# Nanobody substitutions against a putative SUI1 translation initiation factor

The target is a putative eukaryotic translation initiation factor SUI1, possibly one domain of it.

Target sequence: MFFGFDTEGIKDPFKQIGSVDNGSSASRIVHIRNHQRNGRKSVTTVQGLEESLDLKKMVRALKKEFSCNGTIIAHAEHGSIIQLQGDKRQDVVKFLEREKLVTPDQIRIHGA

Starting nanobody, numbered sequentially along the chain: QVQLQESGGGLVQAGGSLRLSCAVSGSFSSINDVDWYRQAPGKQRELVASLILGEGTEYADSVKGRFTITRDNAKNTVYLQMNSLKPEDTAVYYCHADVLDISREIKFYDYWGQGTQVTVSS

Predicted structure:
């Protein structure tokens, strides 16, 4: 039986090519914060997503779905941080859960 | 630390054009937003244009269609092209940067330039 030939629908569009899911995701917490800047501006940060994920592809999808600006900053010790224009905390939670990238107990929403 | 240096202000006749420059220098993790503000005498400082997360642009209603914010990443410089200038555009124009520092925790810092005078005569 060729297991890999009939795995239609097991595709994860955000997994990087060649990445291995070795279980490190079970201990990881994803932090979602809103940072109020000047009066009318805010920025949502998403920190702690697994390194196996293609975060550049994810940012492009988030920007398209939420119709907002966004970018990603890589840091050697803190990992990659996604930034989205506006308060997108709840929208990000819905996206991550819908795409089955995290379980609800892995998400920490900060602020009101 | 970050330094902002504005240039390009001056005196111009109504209907004319100016291009302001904001050169960004110093050490930083990321420049998130670069904004242009203006302040006329006796008035509050108001946001004119924003370059958001390096790509998005937003404008005050009073300048839409006349002003354009752009950037040159090679020079770390943001421009404000001001066309069809009106006397009510007369103000000191300030560059502002929203700078991200993630060296310890996520922190945002505000930096301001010294301002450049734009005077539009009728």
């Amino acid at each position: 039986m060729f297991f890999g030939f009939d795995t239609e629908g097991i595709k994860d569009p955000f997994k990087q090519i060649g990445s291995v899911d070795n279980g490190s995701s079970a201990s990881r917490i994803v932090h979602i914060r809103n940072h109020q800047r000047n009066g009318r501006k805010s920025v949502t940060t998403v920190q702690g997503l697994e390194e196996s994920l293609d975060l550049k592809k994810m940012v492009r999808a988030l920007k398209k779905e939420f119709s907002c600006n966004g970018t990603i900053i890589a840091h050697a010790e803190h990992g990659s941080i996604i930034q989205l224009q506006g308060d997108k905390r709840q929208d990000v939670v819905k996206f991550l859960e819908r795409e089955k990238l995290v379980t609800p107990d892995q998400i920490r929403i900060h602020g009101a | 630390q970050v330094q902002l240096q504005e240039s390009g202000g001056g005196l111009v006749q109504a209907g004319g054009s100016l291009r302001l420059s904001c050169a960004v220098s110093g050490s930083f993790s990321s420049i998130n937003d670069v904004d242009w503000y203006r302040q006329a005498p006796g008035k509050q400082r108001e946001l004119v244009a924003s370059l958001i997360l390096g790509e998005g642009t937003e404008y005050a209603d009073s300048v839409k269609g006349r002003f354009t914010i752009t950037r040159d990443n090679a020079k770390n410089t943001v421009y404000l092209q001001m066309n069809s200038l009106k006397p009510e555009d007369t103000a000191v124009y300030y560059c502002h940067a929203d700078v991200l520092d993630i060296s310890r925790e996520i922190k945002f810092y505000d930096y301001w330039g010294q301002g450049t005078q734009v005077t539009v005569s009728s």

The structures and outcomes discussed here all come from a structure prediction model; no assay has measured any of this binding.

## Asp98Trp + Arg104Gln

The first trial changed two CDR3 residues of the binder, Asp98Trp and Arg104Gln, and the pair is predicted to be helpful for binding. Asp98 had packed against the target's Arg37 and formed a salt bridge with it. Trp98 gave up that charge pairing but spread over His35, Arg37 and Val43. A likely reason is that a large aromatic side chain can cover more of this mixed surface than a short acid can. Residue 104 kept its hydrogen bond to His78, which comes from the binder's backbone and so survived the change of side chain. Elsewhere, the binder's Asp35 picked up a salt bridge with Arg37, while Glu58 lost a hydrogen bond to Gln85. Both substitutions were carried forward.

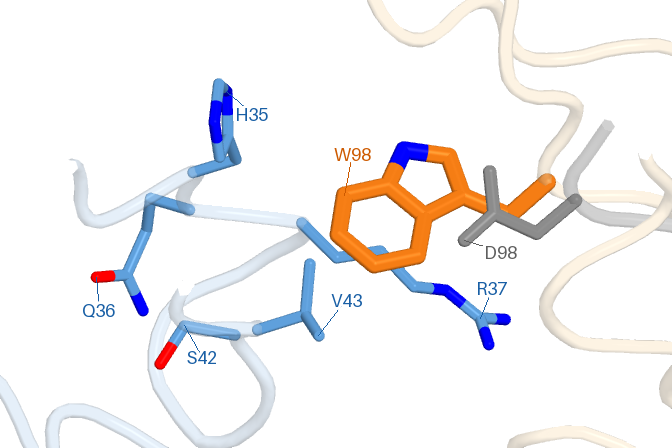
Close-up of Asp98Trp, with the old side chain in gray, the new one in orange and target residues including His35, Arg37 and Val43 in blue. Here and below, any dashes link polar atoms that lie close in one sampled model; the discussion ignores those that don't recur across predictions.

## Glu105Asp + Phe108Tyr

Next came Glu105Asp and Phe108Tyr, both in CDR3, and together they are predicted to be harmless, with binding about the same. Position 105 had no steady target contact before or after. Phe108 packed on His35; Tyr108 kept that contact, added Thr45 and formed a hydrogen bond to Gln83. Tyrosine retains the aromatic ring and adds a polar hydroxyl, which fits these contacts, yet they brought no predicted gain. The current lead stayed as it was, with Glu105 and Phe108.

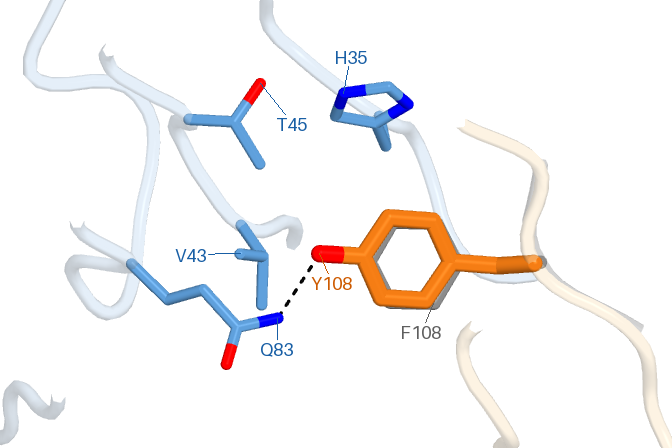
Close-up of Phe108Tyr beside the target's His35, Val43, Thr45 and Gln83.

## Ile52Tyr + Glu55Thr

This trial moved to CDR2 with Ile52Tyr and Glu55Thr, a combination predicted to be harmful. Tyr52 still packed on the target's Gln85, just as Ile52 had. The clearer change was at position 55, where Glu55 had made a salt bridge with Lys63 and Thr55 only grazed Asn69. Losing a negative charge opposite a lysine may have contributed, but the two substitutions were not separated. Neither was kept.

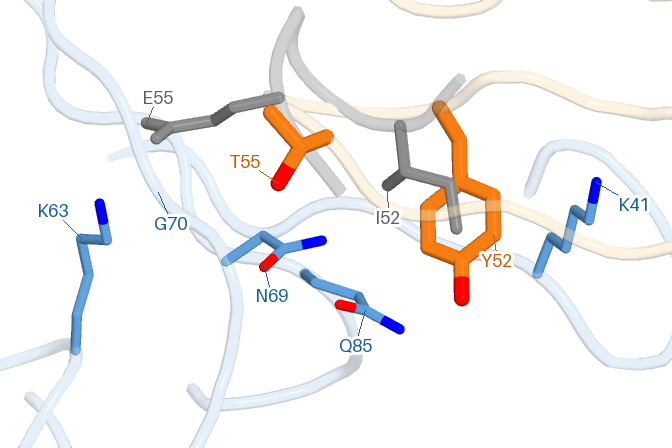
Close-up of Ile52Tyr and Glu55Thr near the target's Lys63, Asn69 and Gln85.

## Leu100Ile + Ser103Gly

Two more CDR3 residues changed in Leu100Ile and Ser103Gly, and binding is predicted to benefit. Leu100 had made only slight contact with Ile73 and Gln83, whereas Ile100 packed firmly on Ile73, a match of two greasy side chains. Ser103 had brushed His78; Gly103 formed a backbone hydrogen bond to it. Their unchanged neighbor Ile102 gained packing on Ile73 and moved its own backbone hydrogen bond from His78 to His75. Which substitution mattered more cannot be told, and both joined the current lead.

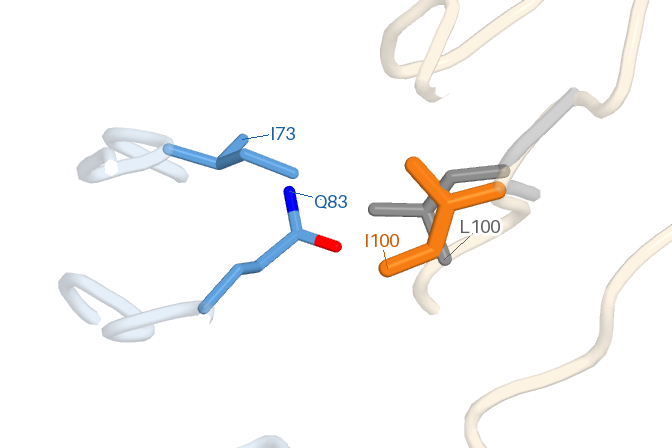
Close-up of Leu100Ile beside the target's Ile73 and Gln83.

## Ile52Arg + Leu53Trp

Back in CDR2, Ile52Arg and Leu53Trp were tried together and are predicted to be strongly harmful. Trp53 held all of Leu53's contacts, from Val43 to Gln85, and added Gly70. Arg52, in contrast, lost the packing on Gln85 and lightly touched Arg37 and Lys41. Placing a positive charge near two others is a plausible cause of trouble. Contacts from the binder's Ser30, Tyr37 and Ser50 disappeared as well. The lead kept Ile52 and Leu53.

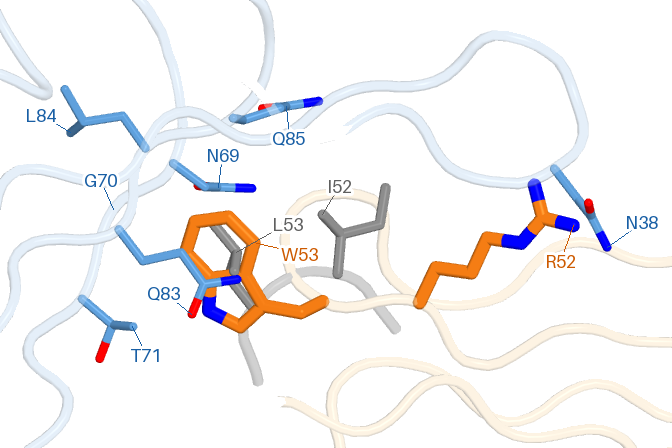
Close-up of Leu53Trp and Ile52Arg with target residues including Asn69, Thr71, Gln83 and Gln85.

## Asp35Gln + Ile102Met

Asp35Gln in CDR1 was paired with Ile102Met in CDR3, and the result is predicted to be strongly harmful. Asp35 had formed salt bridges with the target's Arg37 and Lys41; Gln35, being uncharged, could form neither and only skimmed Arg40. Met102 packed on the same four residues as Ile102 (Ile73, His75, His78 and Ile81), though its backbone hydrogen bond moved from His75 to His78. The whole predicted pose also shifted, so the loss cannot be pinned on one position. Both substitutions were dropped.

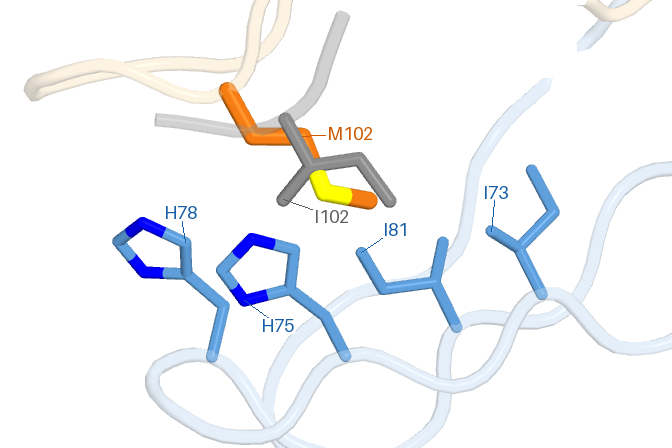
Close-up of Ile102Met beside the target's Ile73, His75, His78 and Ile81.

## Ile52His + Trp98Asp

Here Ile52His was combined with Trp98Asp, which restored the starting residue at 98. The pair is predicted to be strongly harmful: the model no longer placed the binder with confidence, so no new contacts can be read. What was given up is clear enough, namely Ile52's packing on Gln85 and Trp98's on His35, Arg37 and Val43. Both replacements are more polar than the residues they displaced, which may have weakened that packing. The current lead was unchanged.

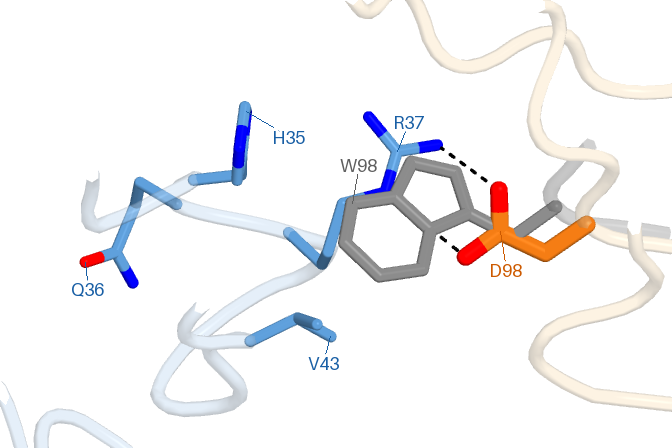
Close-up of Trp98Asp near the target's His35, Arg37 and Val43.

## Asn32Thr + Glu105Asp

Asn32Thr in CDR1 was tried with Glu105Asp, the CDR3 substitution seen earlier in other company. This pairing is predicted to be helpful. Asn32 had made a hydrogen bond to Gln83, and Thr32 was left with faint contacts to Arg37 and Gln83, so position 32 offers no obvious explanation. At 105, where glutamate had touched nothing steadily, Asp105 formed a salt bridge with the target's Arg33. That opposite-charge contact may account for some of the gain, although the pair was never split. Thr32 and Asp105 entered the lead.

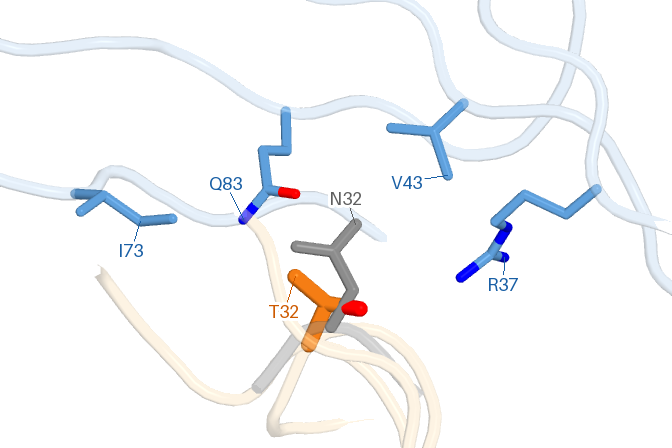
Close-up of Asn32Thr beside the target's Arg37, Val43, Ile73 and Gln83.

## Glu55Asn + Ile106Met

With Glu55Asn in CDR2 and Ile106Met in CDR3, binding is predicted to be about the same, making the pair harmless. That is notable, because Glu55 had a salt bridge with Lys63, packing on Asn69 and a side-chain hydrogen bond to the backbone of Gly70, while Asn55 merely touched Asn69 and Gly70. Met106 kept Ile81 but exchanged His35 and Thr45 for Arg33 and Gln47. Perhaps the flexible methionine offset part of the loss; the contacts alone do not settle it. The lead retained Glu55 and Ile106.

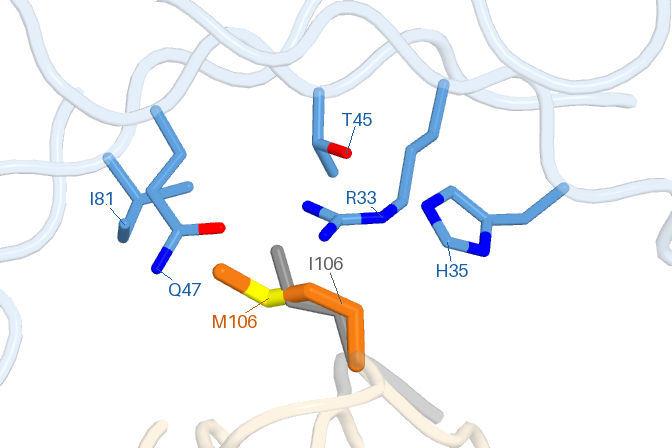
Close-up of Ile106Met near the target's Arg33, His35, Thr45, Gln47 and Ile81.

## Thr32Ile + Glu55Asp

Thr32Ile and Glu55Asp formed the next pair, predicted to be strongly harmful. Ile32 gained packing on Val43. Asp55 kept the negative charge, but on a side chain one carbon shorter, and had only weak contact with Lys63. Ile106, itself unchanged, lost its packing on His35, Thr45 and Ile81, so the damage reached beyond the two edited sites. New contacts from Asp35, Glu58 and His96 did not compensate. Neither substitution was adopted.

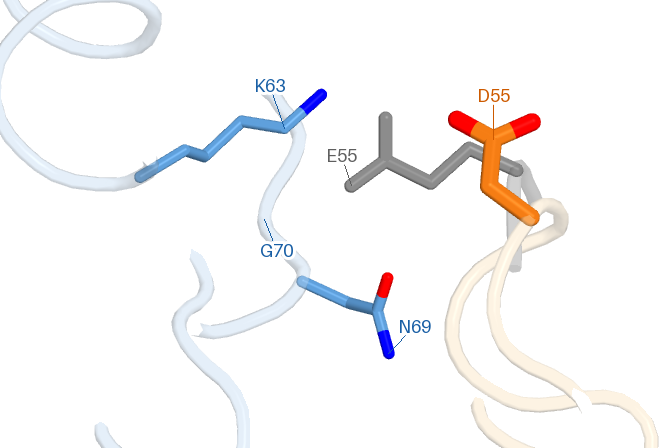
Close-up of Glu55Asp beside the target's Lys63, Asn69 and Gly70.

## Trp98Asp + Ile100Leu

This trial returned two CDR3 positions to their starting residues, Trp98Asp and Ile100Leu, and is predicted to be strongly harmful. Trp98 now packed on Arg37 and Arg40. Asp98 regained a salt bridge with Arg37 but lost Arg40, and Leu100 had only marginal contact where Ile100 had packed on Ile73. The recovered charge pairing evidently did not make up for the lost packing in this combination. The lead kept Trp98 and Ile100.

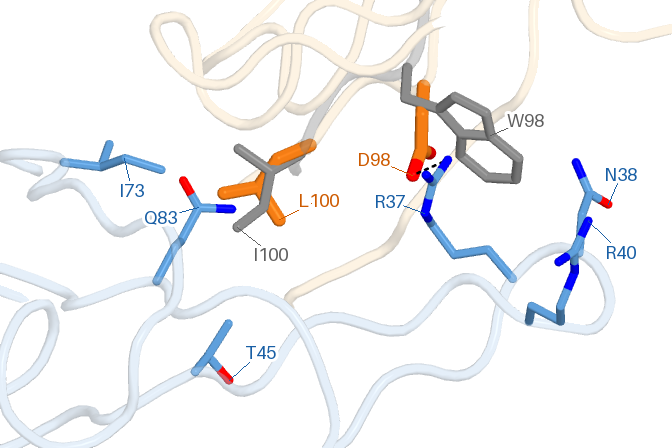
Close-up of Trp98Asp and Ile100Leu with target residues including Arg37, Arg40, Ile73 and Gln83.

## Asp33Met + Phe108Asn

Asp33Met in CDR1 and Phe108Asn in CDR3 are together predicted to be strongly harmful. Asp33 had formed salt bridges with the target's Arg37 and Arg40; Met33, with no charge, packed on Lys41 instead. Phe108 had covered His35, Arg37, Val43 and Thr45, and the small, polar Asn108 hardly reached His35. Ile100 and Ile102 also lost packing on Ile73. Either substitution could plausibly have hurt, and both were discarded.

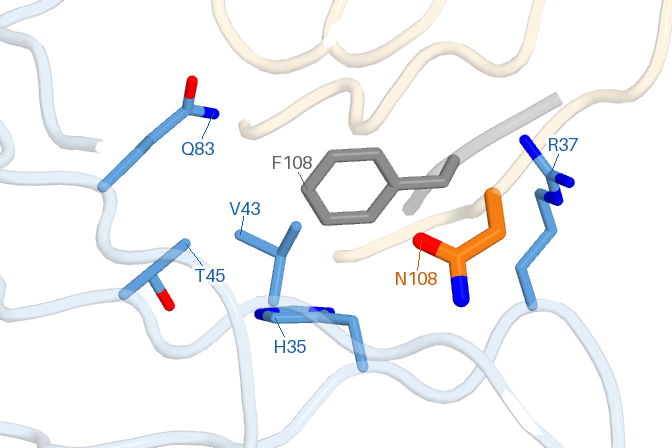
Close-up of Phe108Asn near the target's His35, Arg37, Val43, Thr45 and Gln83.

## Leu53Met + Phe108Tyr

Leu53Met in CDR2 was joined by Phe108Tyr, tested before alongside a different partner. Binding is predicted to improve, so the pair is helpful. Leu53 had packed on Asn69, Gln83, Leu84 and Gln85; Met53 held these and added Val43, Gly70 and Thr71, as a longer, flexible side chain might. Tyr108 kept all of Phe108's packing and added a hydrogen bond to Gln83. Because Phe108Tyr had made no difference in its earlier pairing, it cannot be given the credit here. Both substitutions were carried forward.

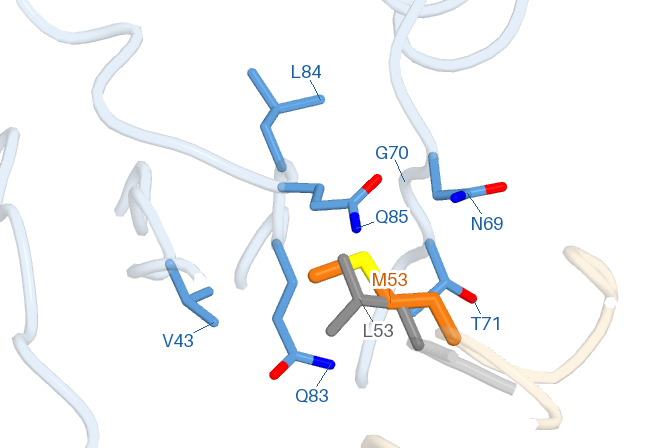
Close-up of Leu53Met beside target residues including Val43, Asn69, Thr71, Gln83 and Gln85.

## Trp98Asp + Lys107Arg

Trp98Asp appeared again, now with Lys107Arg, and the pair is predicted to be harmful. Position 107 had no steady target contact with either residue, which points toward 98 without proving it. Trp98's packing on Arg37 and Arg40 gave way to a salt bridge between Asp98 and Arg37. Asp110 gained a salt bridge with that same arginine while Asp33 lost one, suggesting that the binder's acids compete for it. Trp98 and Lys107 remained in the lead.

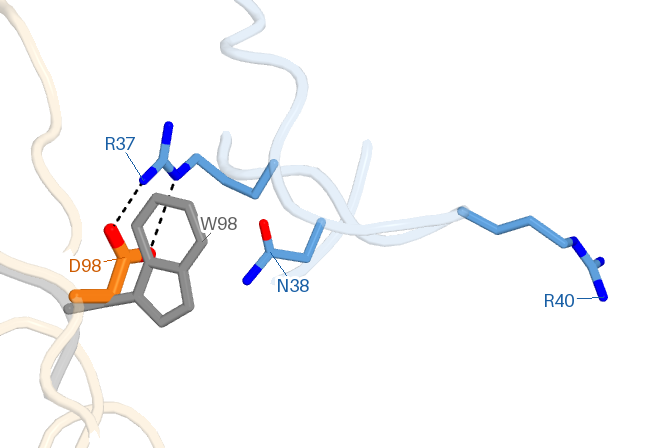
Close-up of Trp98Asp beside the target's Arg37, Asn38 and Arg40.

## Asp35Asn + Tyr108Asp

Asp35Asn in CDR1 and Tyr108Asp in CDR3 are predicted to be strongly harmful in combination. Asn35 lost the charge behind Asp35's salt bridge with Arg40 and kept only a slight contact there. Asp108 formed a salt bridge with Arg37 and a hydrogen bond to His35, but lost the packing on Val43 and Thr45 and the hydrogen bond to Gln83. Without an aromatic ring, it probably could not cover the same surface. The lead stayed put.

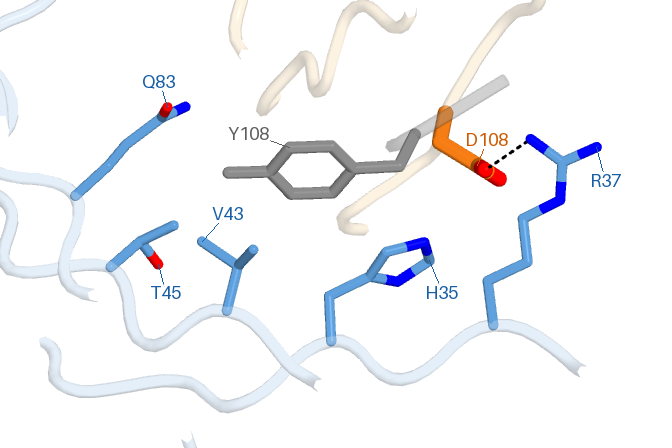
Close-up of Tyr108Asp near the target's His35, Arg37, Val43, Thr45 and Gln83.

## Trp98Asp + Ile102Val

Trp98Asp was paired this time with Ile102Val, also in CDR3, and the outcome is predicted to be harmful. Asp98 again exchanged packing on Arg40 for a salt bridge with Arg37. Val102 kept its backbone hydrogen bond to His75 and its packing on His75, His78 and Ile81, but lost Ile73, consistent with its smaller side chain. The pose shifted and Asp33 lost its contacts with Arg37 and Arg40, so the two effects cannot be separated. Neither substitution was kept.

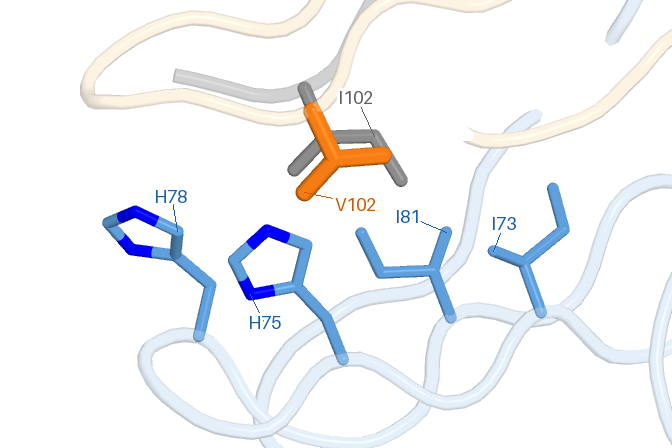
Close-up of Ile102Val beside the target's Ile73, His75, His78 and Ile81.

## The final design

The best design is therefore the lead formed by Leu53Met + Phe108Tyr. Relative to the start it carries Asn32Thr, Leu53Met, Asp98Trp, Leu100Ile, Ser103Gly, Arg104Gln, Glu105Asp and Phe108Tyr, and it is predicted to bind far better.

Final nanobody: QVQLQESGGGLVQAGGSLRLSCAVSGSFSSITDVDWYRQAPGKQRELVASLIMGEGTEYADSVKGRFTITRDNAKNTVYLQMNSLKPEDTAVYYCHAWVIDIGQDIKYYDYWGQGTQVTVSS

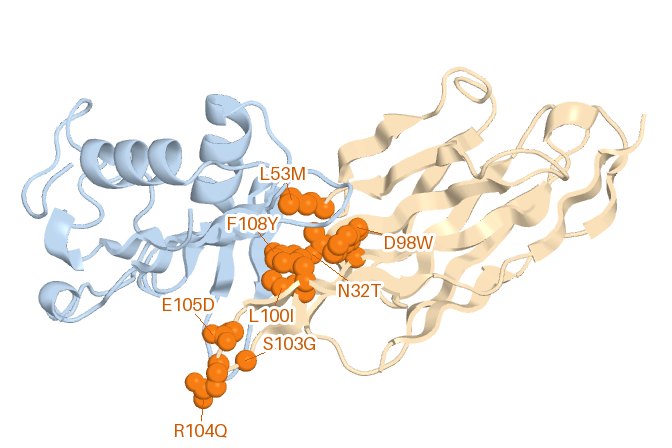
The whole final complex, with the target in pale blue, the binder in pale orange and the side chains that differ from the start shown as orange spheres.

## What this target wants from a binder

The predictions favor broad packing in CDR3, backed by acids in CDR1. At 98, tryptophan over Arg37 and Arg40 is preferred: returning to aspartate was unfavorable with four different partners, even when a salt bridge to Arg37 formed. Position 108 wants an aromatic ring over His35, Arg37, Val43 and Thr45. Phenylalanine and tyrosine both serve, while the pairs containing asparagine or aspartate did badly.

Isoleucines at 100 and 102 suit the greasy patch around Ile73 and Ile81, though the alternatives were only tested in pairs. Position 106 seems more tolerant, since methionine there was part of a harmless pair. In CDR2, a long, flexible, nonpolar side chain at 53 fits the strip from Asn69 to Gln85, and isoleucine at 52 is the safest choice seen, as every pair replacing it fared worse.

Acids at 33 and 35 face a positively charged area formed by Arg37, Arg40 and Lys41, and the pairs that neutralized either were strongly harmful. Glu55 opposite Lys63 is reasonable but not clearly essential, because asparagine was tolerated in one pair. The main things to avoid are small polar residues at 108, loss of the acids in CDR1, added positive charge at 52, and trading Trp98's packing for a single salt bridge.